Scientist: The target is GreA, a transcription elongation factor from Planctomycetota. Its sequence is MHDIMPISQTGYDKLKEELSELEKEAVRVRQRVAEAREQGDLKENGEYIYGRQQLGFIEGRLAEIRGKLNFSKVIDCRQVSCDRADFGTVVTLCNLDNQQTVVYHLLGPYDADVVDNGISIKSPVGEALFGLAPGEKVEVNVPRGLIQYKLLDVKTADFS

The starting binder, a 63-residue minibinder, is QSPDIQLIRAKIESVERNEELQAIRKLFRYVLRRYLRAGEDDKRDYFQLGMRAYRVLRELEAQ

Backbone model:
């Protein structure tokens, strides 16, 4: 049994678009591979070798995207509660070591390039923030060391 | 070789050296889009960059 992950509508639509584009590319490449195979010298046929590499890459990526689509649940980010940091919320943090403020969108692990300041609820920072209310603090172990954050505010996203 | 391909190659090398997982995710998606939409003159070059970016991405995700 695989865990089902939340995903934004925007992230889900981006995965479907990528899937569609890759499926079309696979068709084109399969045709080129078939044409190259008919030329008869597979060991030294650069187009055949290249096409086989393309297909291996494309089909691996297709399987990955289909898995993400199958094991995700679309959640409307505009409808999530914002009383605590949760999937689909926008959080404002203070780094207590340097007093700098940062803003993140909490999104699912499959939400790619939905917004510039998106972080996954499965990242170290995302996991540490999950369930916190404004005013609460958390310490996060990141590659650069320990960072202590204070959650200043939680808001609902303005997109789905 | 186009300037865009040279720039992407340098960015992949920098991201690999610095082990920047989020940067390589964005870069891989960018390169994949360029590959899918490239004309015949550049398509093989974008493919090779895409494969390198994907390898770096998989290596960093495994950590």
């Amino acid at each position: 049994m695989h865990d089902i992950m939340p995903i934004s509508q925007t992230g889900y639509d981006k995965l479907k678009e990528e899937l569609s584009e890759l499926e079309k590319e696979a068709v084109r490449v399969r045709q080129r591979v078939a044409e190259a195979r008919e030329q008869g010298d597979l060991k030294e046929n650069g187009e055949y070798i290249y096409g086989r590499q393309q297909l291996g890459f494309i089909e691996g990526r297709l399987a990955e995207i289909r898995g993400k689509l199958n094991f995700s649940k679309v959640i409307d980010c505009r409808q999530v509660s914002c009383d605590r940091a949760d999937f689909g919320t926008v959080v404002t943090l203070c780094n207590l070591d340097n007093q700098q403020t940062v803003v993140y969108h909490l999104l699912g692990p499959y939400d790619a390039d939905v917004v510039d300041n998106g972080i996954s609820i499965k990242s170290p920072v995302g996991e540490a923030l999950f369930g916190l209310a404004p005013g609460e603090k958390v310490e996060v172990n990141v590659p650069r060391g320990l960072i202590q954050y204070k959650l200043l505010d939680v808001k609902t996203a303005d997109f789905s | 070789q186009s300037p865009d391909i040279q720039l992407i190659r340098a960015k992949i090398e920098s991201v690999e050296r610095n082990e920047e997982l989020q940067a390589i995710r964005k870069l891989f998606r960018y390169v994949l889009r360029r590959y899918l939409r490239a004309g015949e003159d550049d398509k093989r070059d974008y493919f090779q960059l895409g494969m390198r970016a994907y390898r770096v991405l998989r290596e960093l995700e495994a950590q």

Where does it sit?

Colleague: Its second and third helices lie against a helical face of GreA and a nearby loop. The site is largely acidic, with aromatic side chains at target Y50 and F57. All structures here are computed, and each change in binding reflects how a model rates that variant's interface, not a measurement.

Scientist: With that design as the baseline, take K26Y+L36H, both in helix 2. K26 grazes target D113 and D116, while L36 rests on target E21, L22 and E25.

Colleague: Predicted affinity falls sharply. The binder adopts a different pose, and neither new residue keeps a steady contact. Losing leucine's nonpolar packing may matter, but the mutations aren't separated.

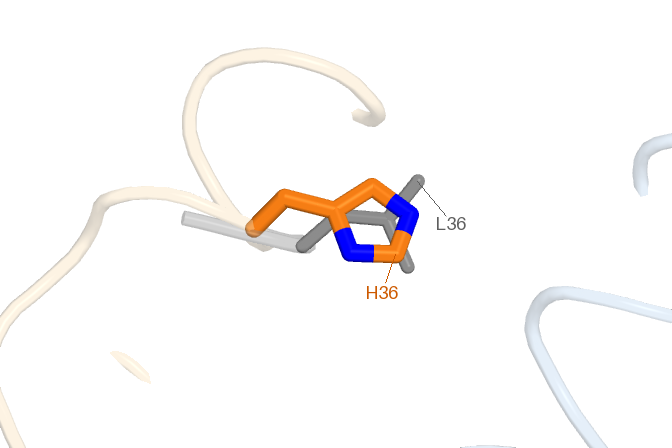
L36H, with the old binder laid onto the new pose and no target residue near enough to draw; close-ups show old side chains in gray, new ones in orange and target residues in blue. Dashes in these pictures mark polar contacts in a single prediction; the text goes by what most predictions agree on, which may be fewer bonds.

Scientist: What about R33K+R58K, in helices 2 and 3? Neither arginine has a steady partner.

Colleague: Predicted affinity hardly moves. K58 forms a salt bridge with target E64, while K33 sits near the like-charged target K14. The effects may cancel, or both may be small.

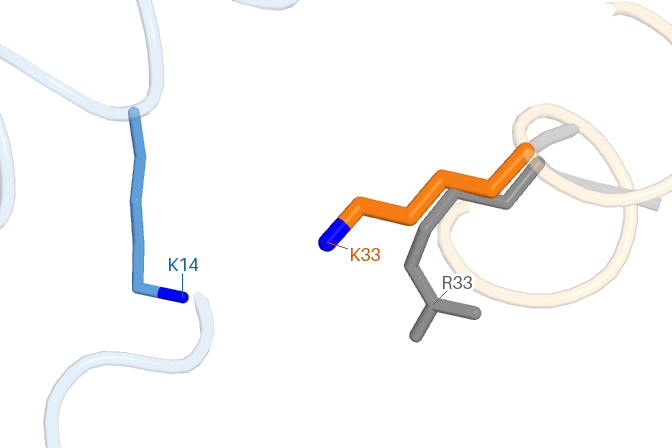
R33K beside target K14.

Scientist: And K26H+F47I? K26 only brushes the target's loop, whereas F47, in helix 3, lies against target Y50, Q53, Q54 and F57.

Colleague: This is expected to reduce affinity greatly. H26 skims target D113, and I47 keeps Q54 and F57 but loses Y50 and Q53. A short, branched side chain probably covers this patch poorly, though K26H may contribute.

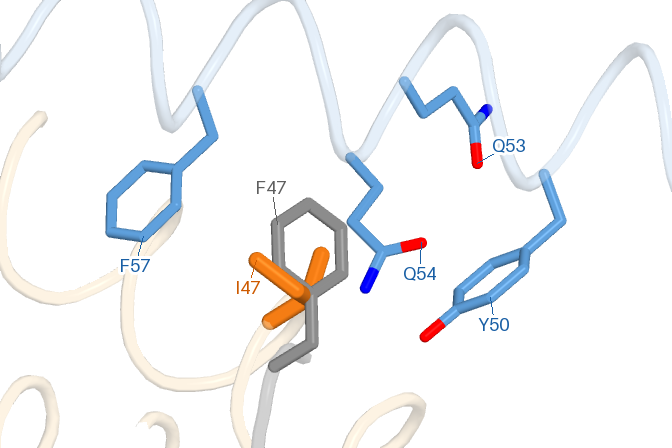
F47I among target Y50, Q53, Q54 and F57.

Scientist: Suppose that same ring is replaced through F47M alone.

Colleague: Predicted affinity drops steeply. Methionine reaches the same target residues, while binder R29 loses its salt bridge to target D113. The local contacts don't explain so large a loss, but a flat, rigid ring may fit better than a flexible chain.

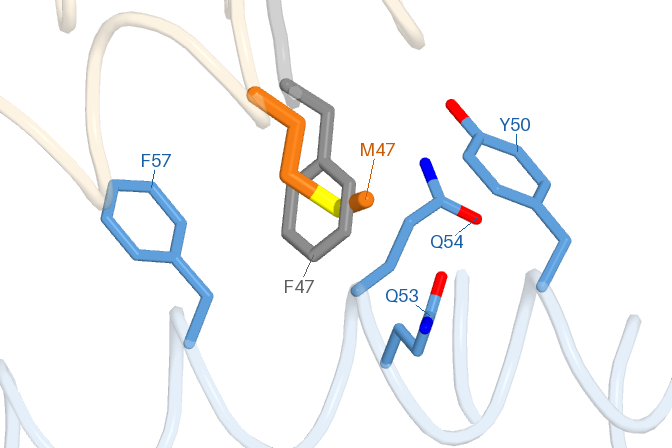
F47M with target Y50, Q53, Q54 and F57.

Scientist: G50L, in helix 3? The glycine makes no lasting contact.

Colleague: Predicted affinity rises, and this becomes the baseline. L50 packs against target F57, although binder F47 loses that contact and binder F28 leaves target R61. Leucine probably fills empty space beside the ring, and it also favors a helix more than glycine does.

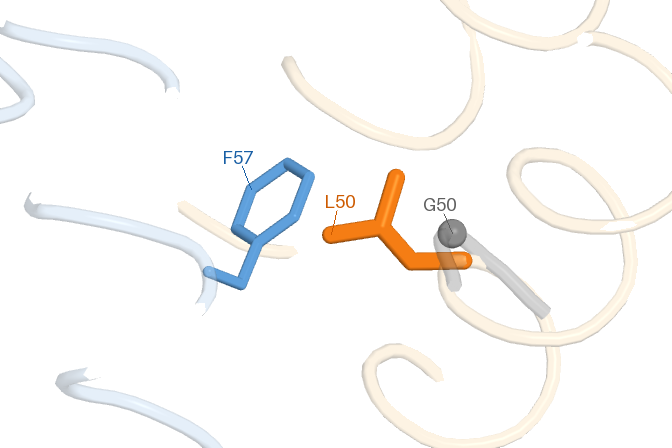
G50L next to target F57.

Scientist: How does R37Y fare? This helix 2 arginine forms salt bridges with target E17 and E21.

Colleague: Expected affinity is about the same, so the baseline stays. Tyrosine hydrogen-bonds to target E21, and binder K26 picks up target D116. The charge at 37 appears dispensable.

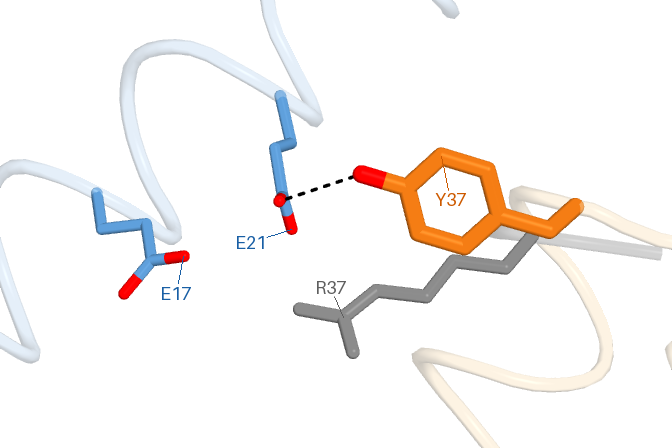
R37Y near target E17 and E21.

Scientist: Y54F takes the hydroxyl off a helix 3 ring that leans on target F57.

Colleague: That leaves predicted affinity essentially unchanged. Phenylalanine keeps the contact with target F57, suggesting the hydroxyl adds little.

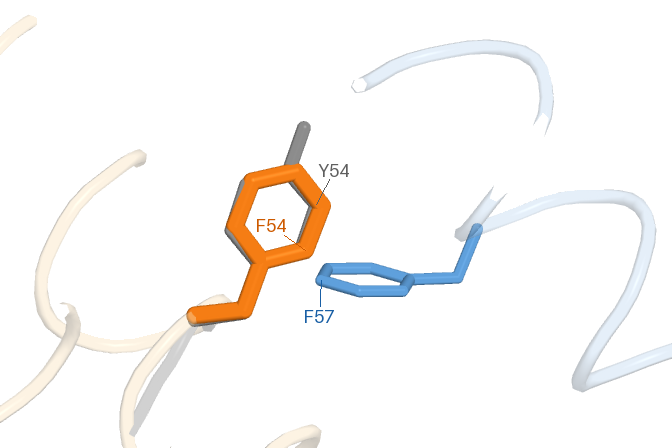
Y54F alongside target F57.

Scientist: Consider R33M+F47M. In this baseline, R33 pairs with target D113, and F47 touches target Y50, Q53 and Q54.

Colleague: Predicted affinity falls. M33 loses the salt bridge and just brushes target E21. M47 contacts target Y50, Q54, F57 and I58. The result fits the earlier loss with F47M, though R33M's share is unknown.

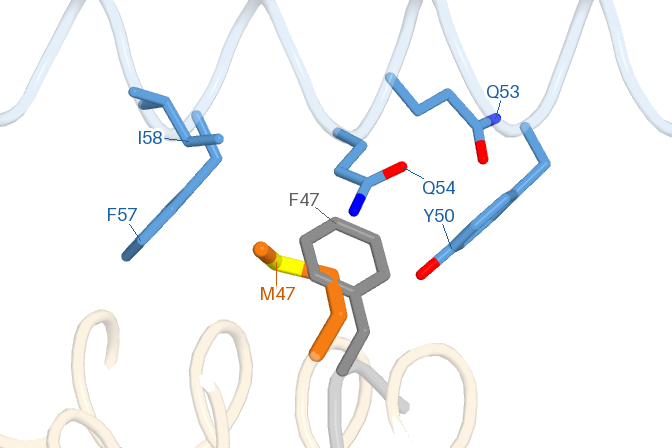
F47M surrounded by target Y50, Q53, Q54, F57 and I58.

Scientist: What does L32Y do? The leucine, in helix 2, contacts target E18 and F57.

Colleague: It is expected to reduce affinity. Tyrosine keeps those neighbors, hydrogen-bonds to target E18 and reaches target R61. However, binder L36 loses target L22, and binder R37 loses target E17. The larger ring may nudge the helix out of place.

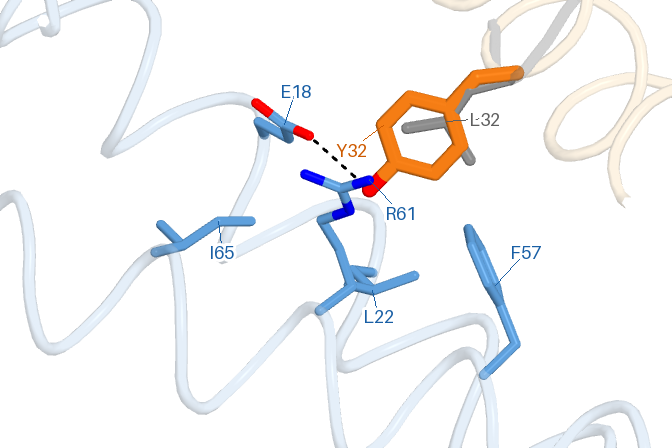
L32Y amid target E18, L22, F57, R61 and I65.

Scientist: Now L36A+K43Q. L36 covers target E21, L22 and E25, and K43, in helix 3, forms a salt bridge with that same E25.

Colleague: The model predicts weaker binding. Alanine only grazes target E25 and R28, while glutamine hydrogen-bonds to target Y50. Lost packing, the lost charge pair or both could be responsible.

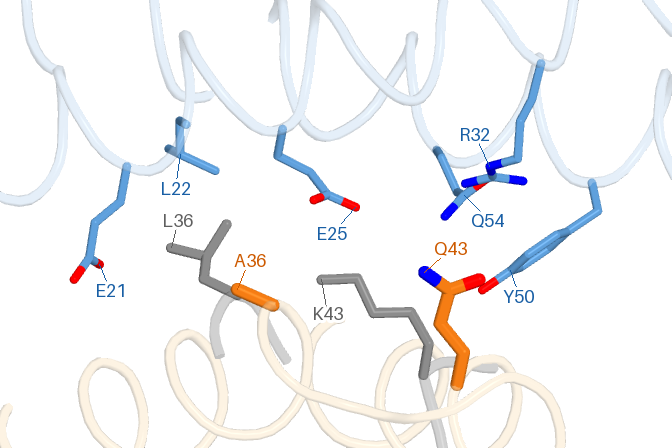
K43Q and L36A with target E21, L22, E25, R32, Y50 and Q54.

Scientist: And F28E? That helix 2 ring sits against target F57.

Colleague: Predicted affinity declines, despite a new salt bridge from E28 to target R61. Both this position and binder L32 lose touch with target F57. The bridge may not repay the cost of shedding that packing while bringing an acid to an acidic face.

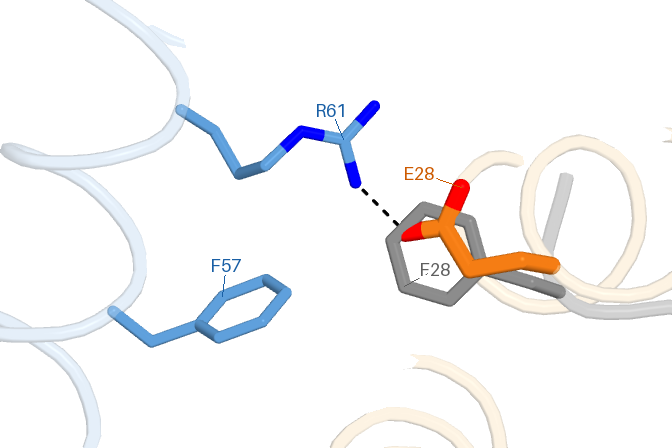
F28E beside target F57 and R61.

Scientist: What about R29W, also in helix 2? The arginine lies against target A112 and D113, forming a salt bridge with the aspartate.

Colleague: Expected affinity goes down. Tryptophan touches target K14, E18 and D113 but cannot make the salt bridge, and binder L36 and R37 lose contacts too. A flexible, positive side chain seems to suit this spot better than a bulky ring.

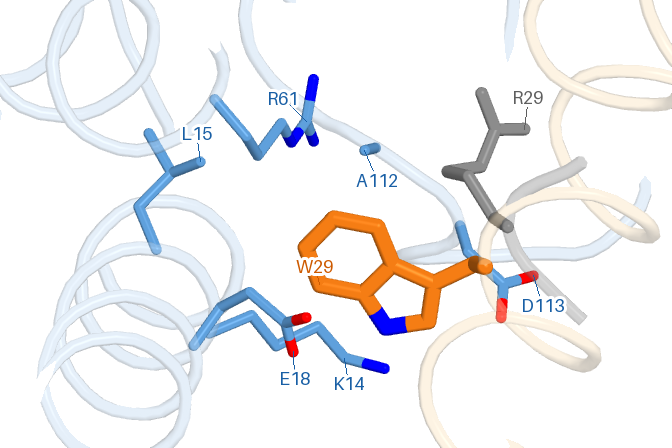
R29W among target K14, L15, E18, R61, A112 and D113.

Scientist: Take R25Q+R33K, both in helix 2. R25 has no steady partner, and R33 pairs with target D113.

Colleague: The pair is expected to enhance affinity and is carried forward as the baseline. Q25 settles against target A112, and K33 bridges to target E17 and E21. Binder K26 now engages target D113 and D116, although binder L32 and L36 give up some packing. The charges may be better matched along the helix, but neither mutation can be credited alone.

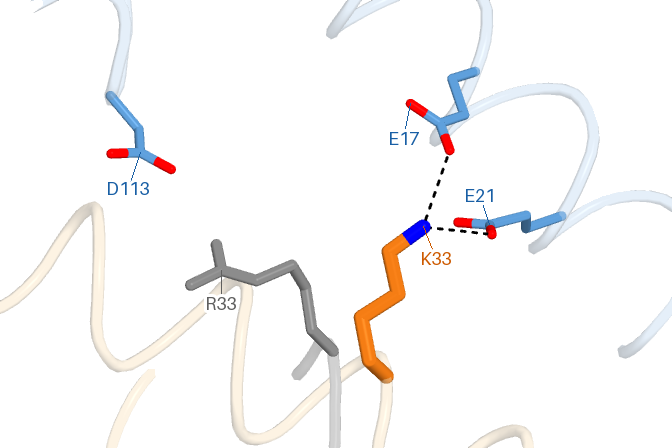
R33K with target E17, E21 and D113.

Scientist: R58K by itself? The arginine only skims target E64.

Colleague: There is no clear change in predicted affinity. Lysine forms a salt bridge with target E64 but also approaches target K68, so repulsion may offset the attraction.

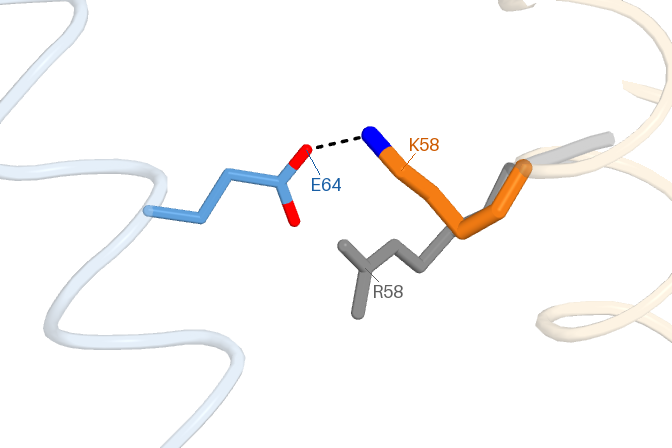
R58K near target E64.

Scientist: And K26R, where the lysine rests on target D113 and pairs with D116?

Colleague: Predicted affinity holds level. Arginine forms salt bridges with both aspartates, yet either positive side chain seems adequate for this loop.

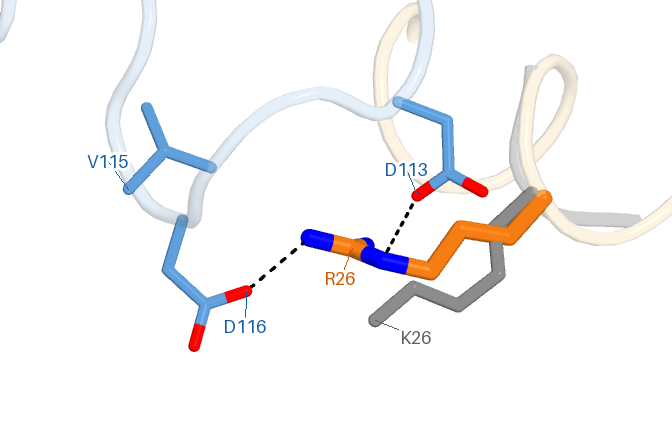
K26R beside target D113, V115 and D116.

Scientist: R44K, in helix 3? The arginine pairs with target E47 and lies against target Y50.

Colleague: The model sees little difference in affinity. Lysine preserves both interactions, probably because it also offers a long chain with a positive tip.

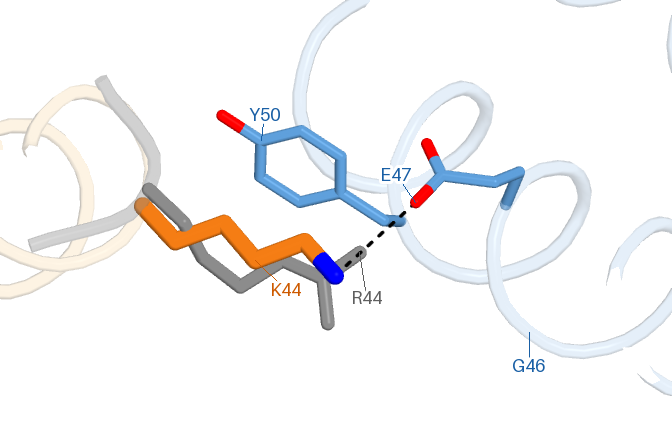
R44K with target G46, E47 and Y50.

Scientist: How about V15I+Q22V? V15, in helix 1, is off the interface. Q22, in helix 2, hydrogen-bonds to the backbone of target D116 and G118 and touches N117.

Colleague: Expected affinity stays about where it was. I15 still has no partner, and V22 trades the hydrogen bonds for packing against target D116. Binder Q25 gains a hydrogen bond to the backbone of target D113, which may compensate.

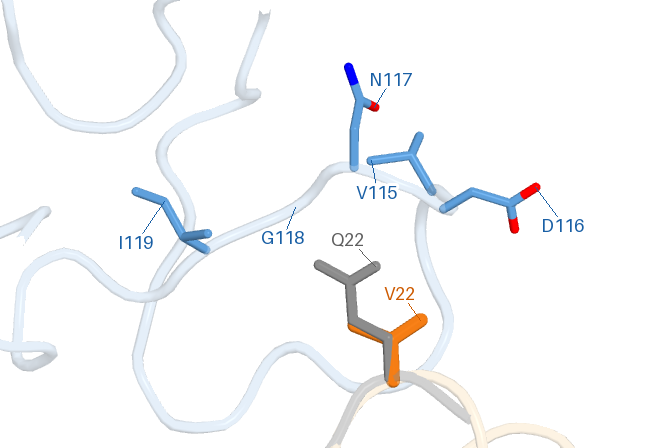
Q22V near target V115, D116, N117, G118 and I119.

Scientist: What happens with L50I, given the leucine's contact with target F57?

Colleague: Predicted affinity is much the same. Isoleucine keeps the contact, and binder M51 joins in. Nonpolar bulk seems to matter here more than exact shape.

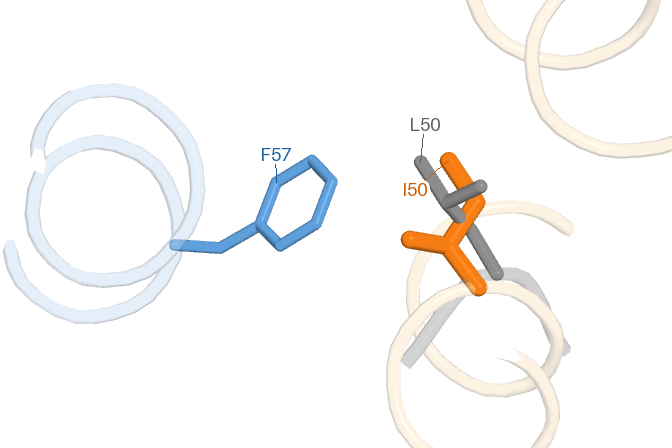
L50I against target F57.

Scientist: And F28R+K33E? F28 touches target F57 and R61, and K33 bridges to target E17 and E21.

Colleague: Together they leave predicted affinity roughly unchanged. E33 has no steady contact, but R28 pairs with target E18, and binder R29 switches from target D113 to E18 and E21. These new pairs may make up for the losses. So the ring at 28 can be replaced, at least in this combination.

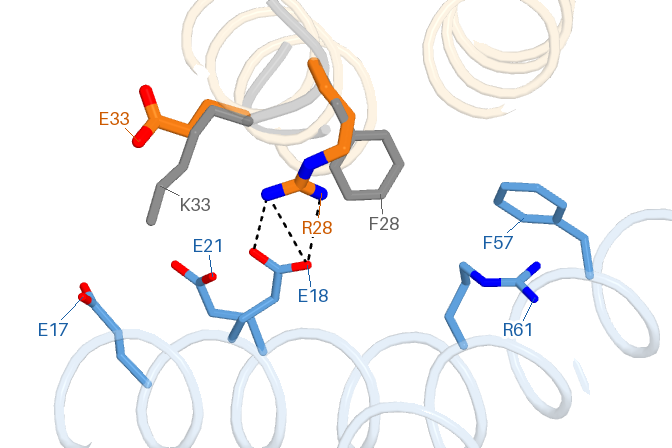
F28R and K33E with target E17, E18, E21, F57 and R61.

Scientist: Which design comes out best overall?

Colleague: The one carrying R25Q+R33K+G50L. Its modelled interface is confident, and its predicted affinity is far above the starting design's. Its sequence is QSPDIQLIRAKIESVERNEELQAIQKLFRYVLKRYLRAGEDDKRDYFQLLMRAYRVLRELEAQ

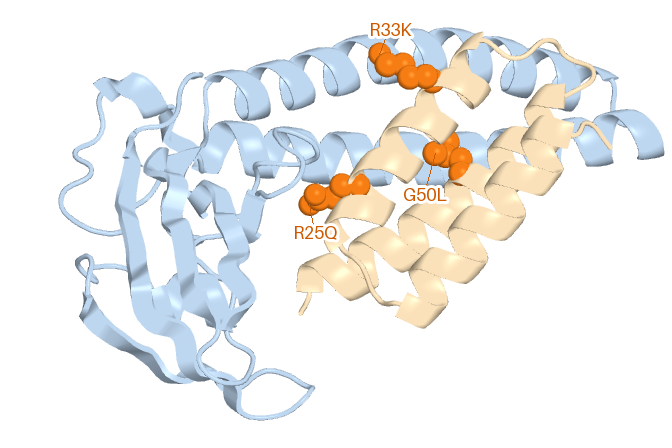
The final complex, with the target pale blue, the binder pale orange and side chains that differ from the start shown as orange spheres.

Scientist: So what does this target want from a binder?

Colleague: The predictions favor close packing around target Y50 and F57, flanked by positive charges. On the binder, that means phenylalanine at 47, leucine or isoleucine at 50, and leucine over tyrosine at 32. Phenylalanine works at 28, and either tyrosine or phenylalanine at 54. L36 and K43, which meet target E25, look worth keeping, though their evidence comes from paired mutations. Y35 hydrogen-bonds to target E25 and Q54 but is untested.

Facing the target's acids, the predictions favor arginine at 29 and accept lysine or arginine at 26 and 44. Q25 and K33 help as a pair, while 22, 37 and 58 appear tolerant.

They argue against methionine and probably isoleucine at 47, glycine at 50, glutamate at 28, and bulky rings at 29 or 32. An added salt bridge or hydrogen bond is no guarantee of higher predicted affinity, particularly when nearby packing is lost.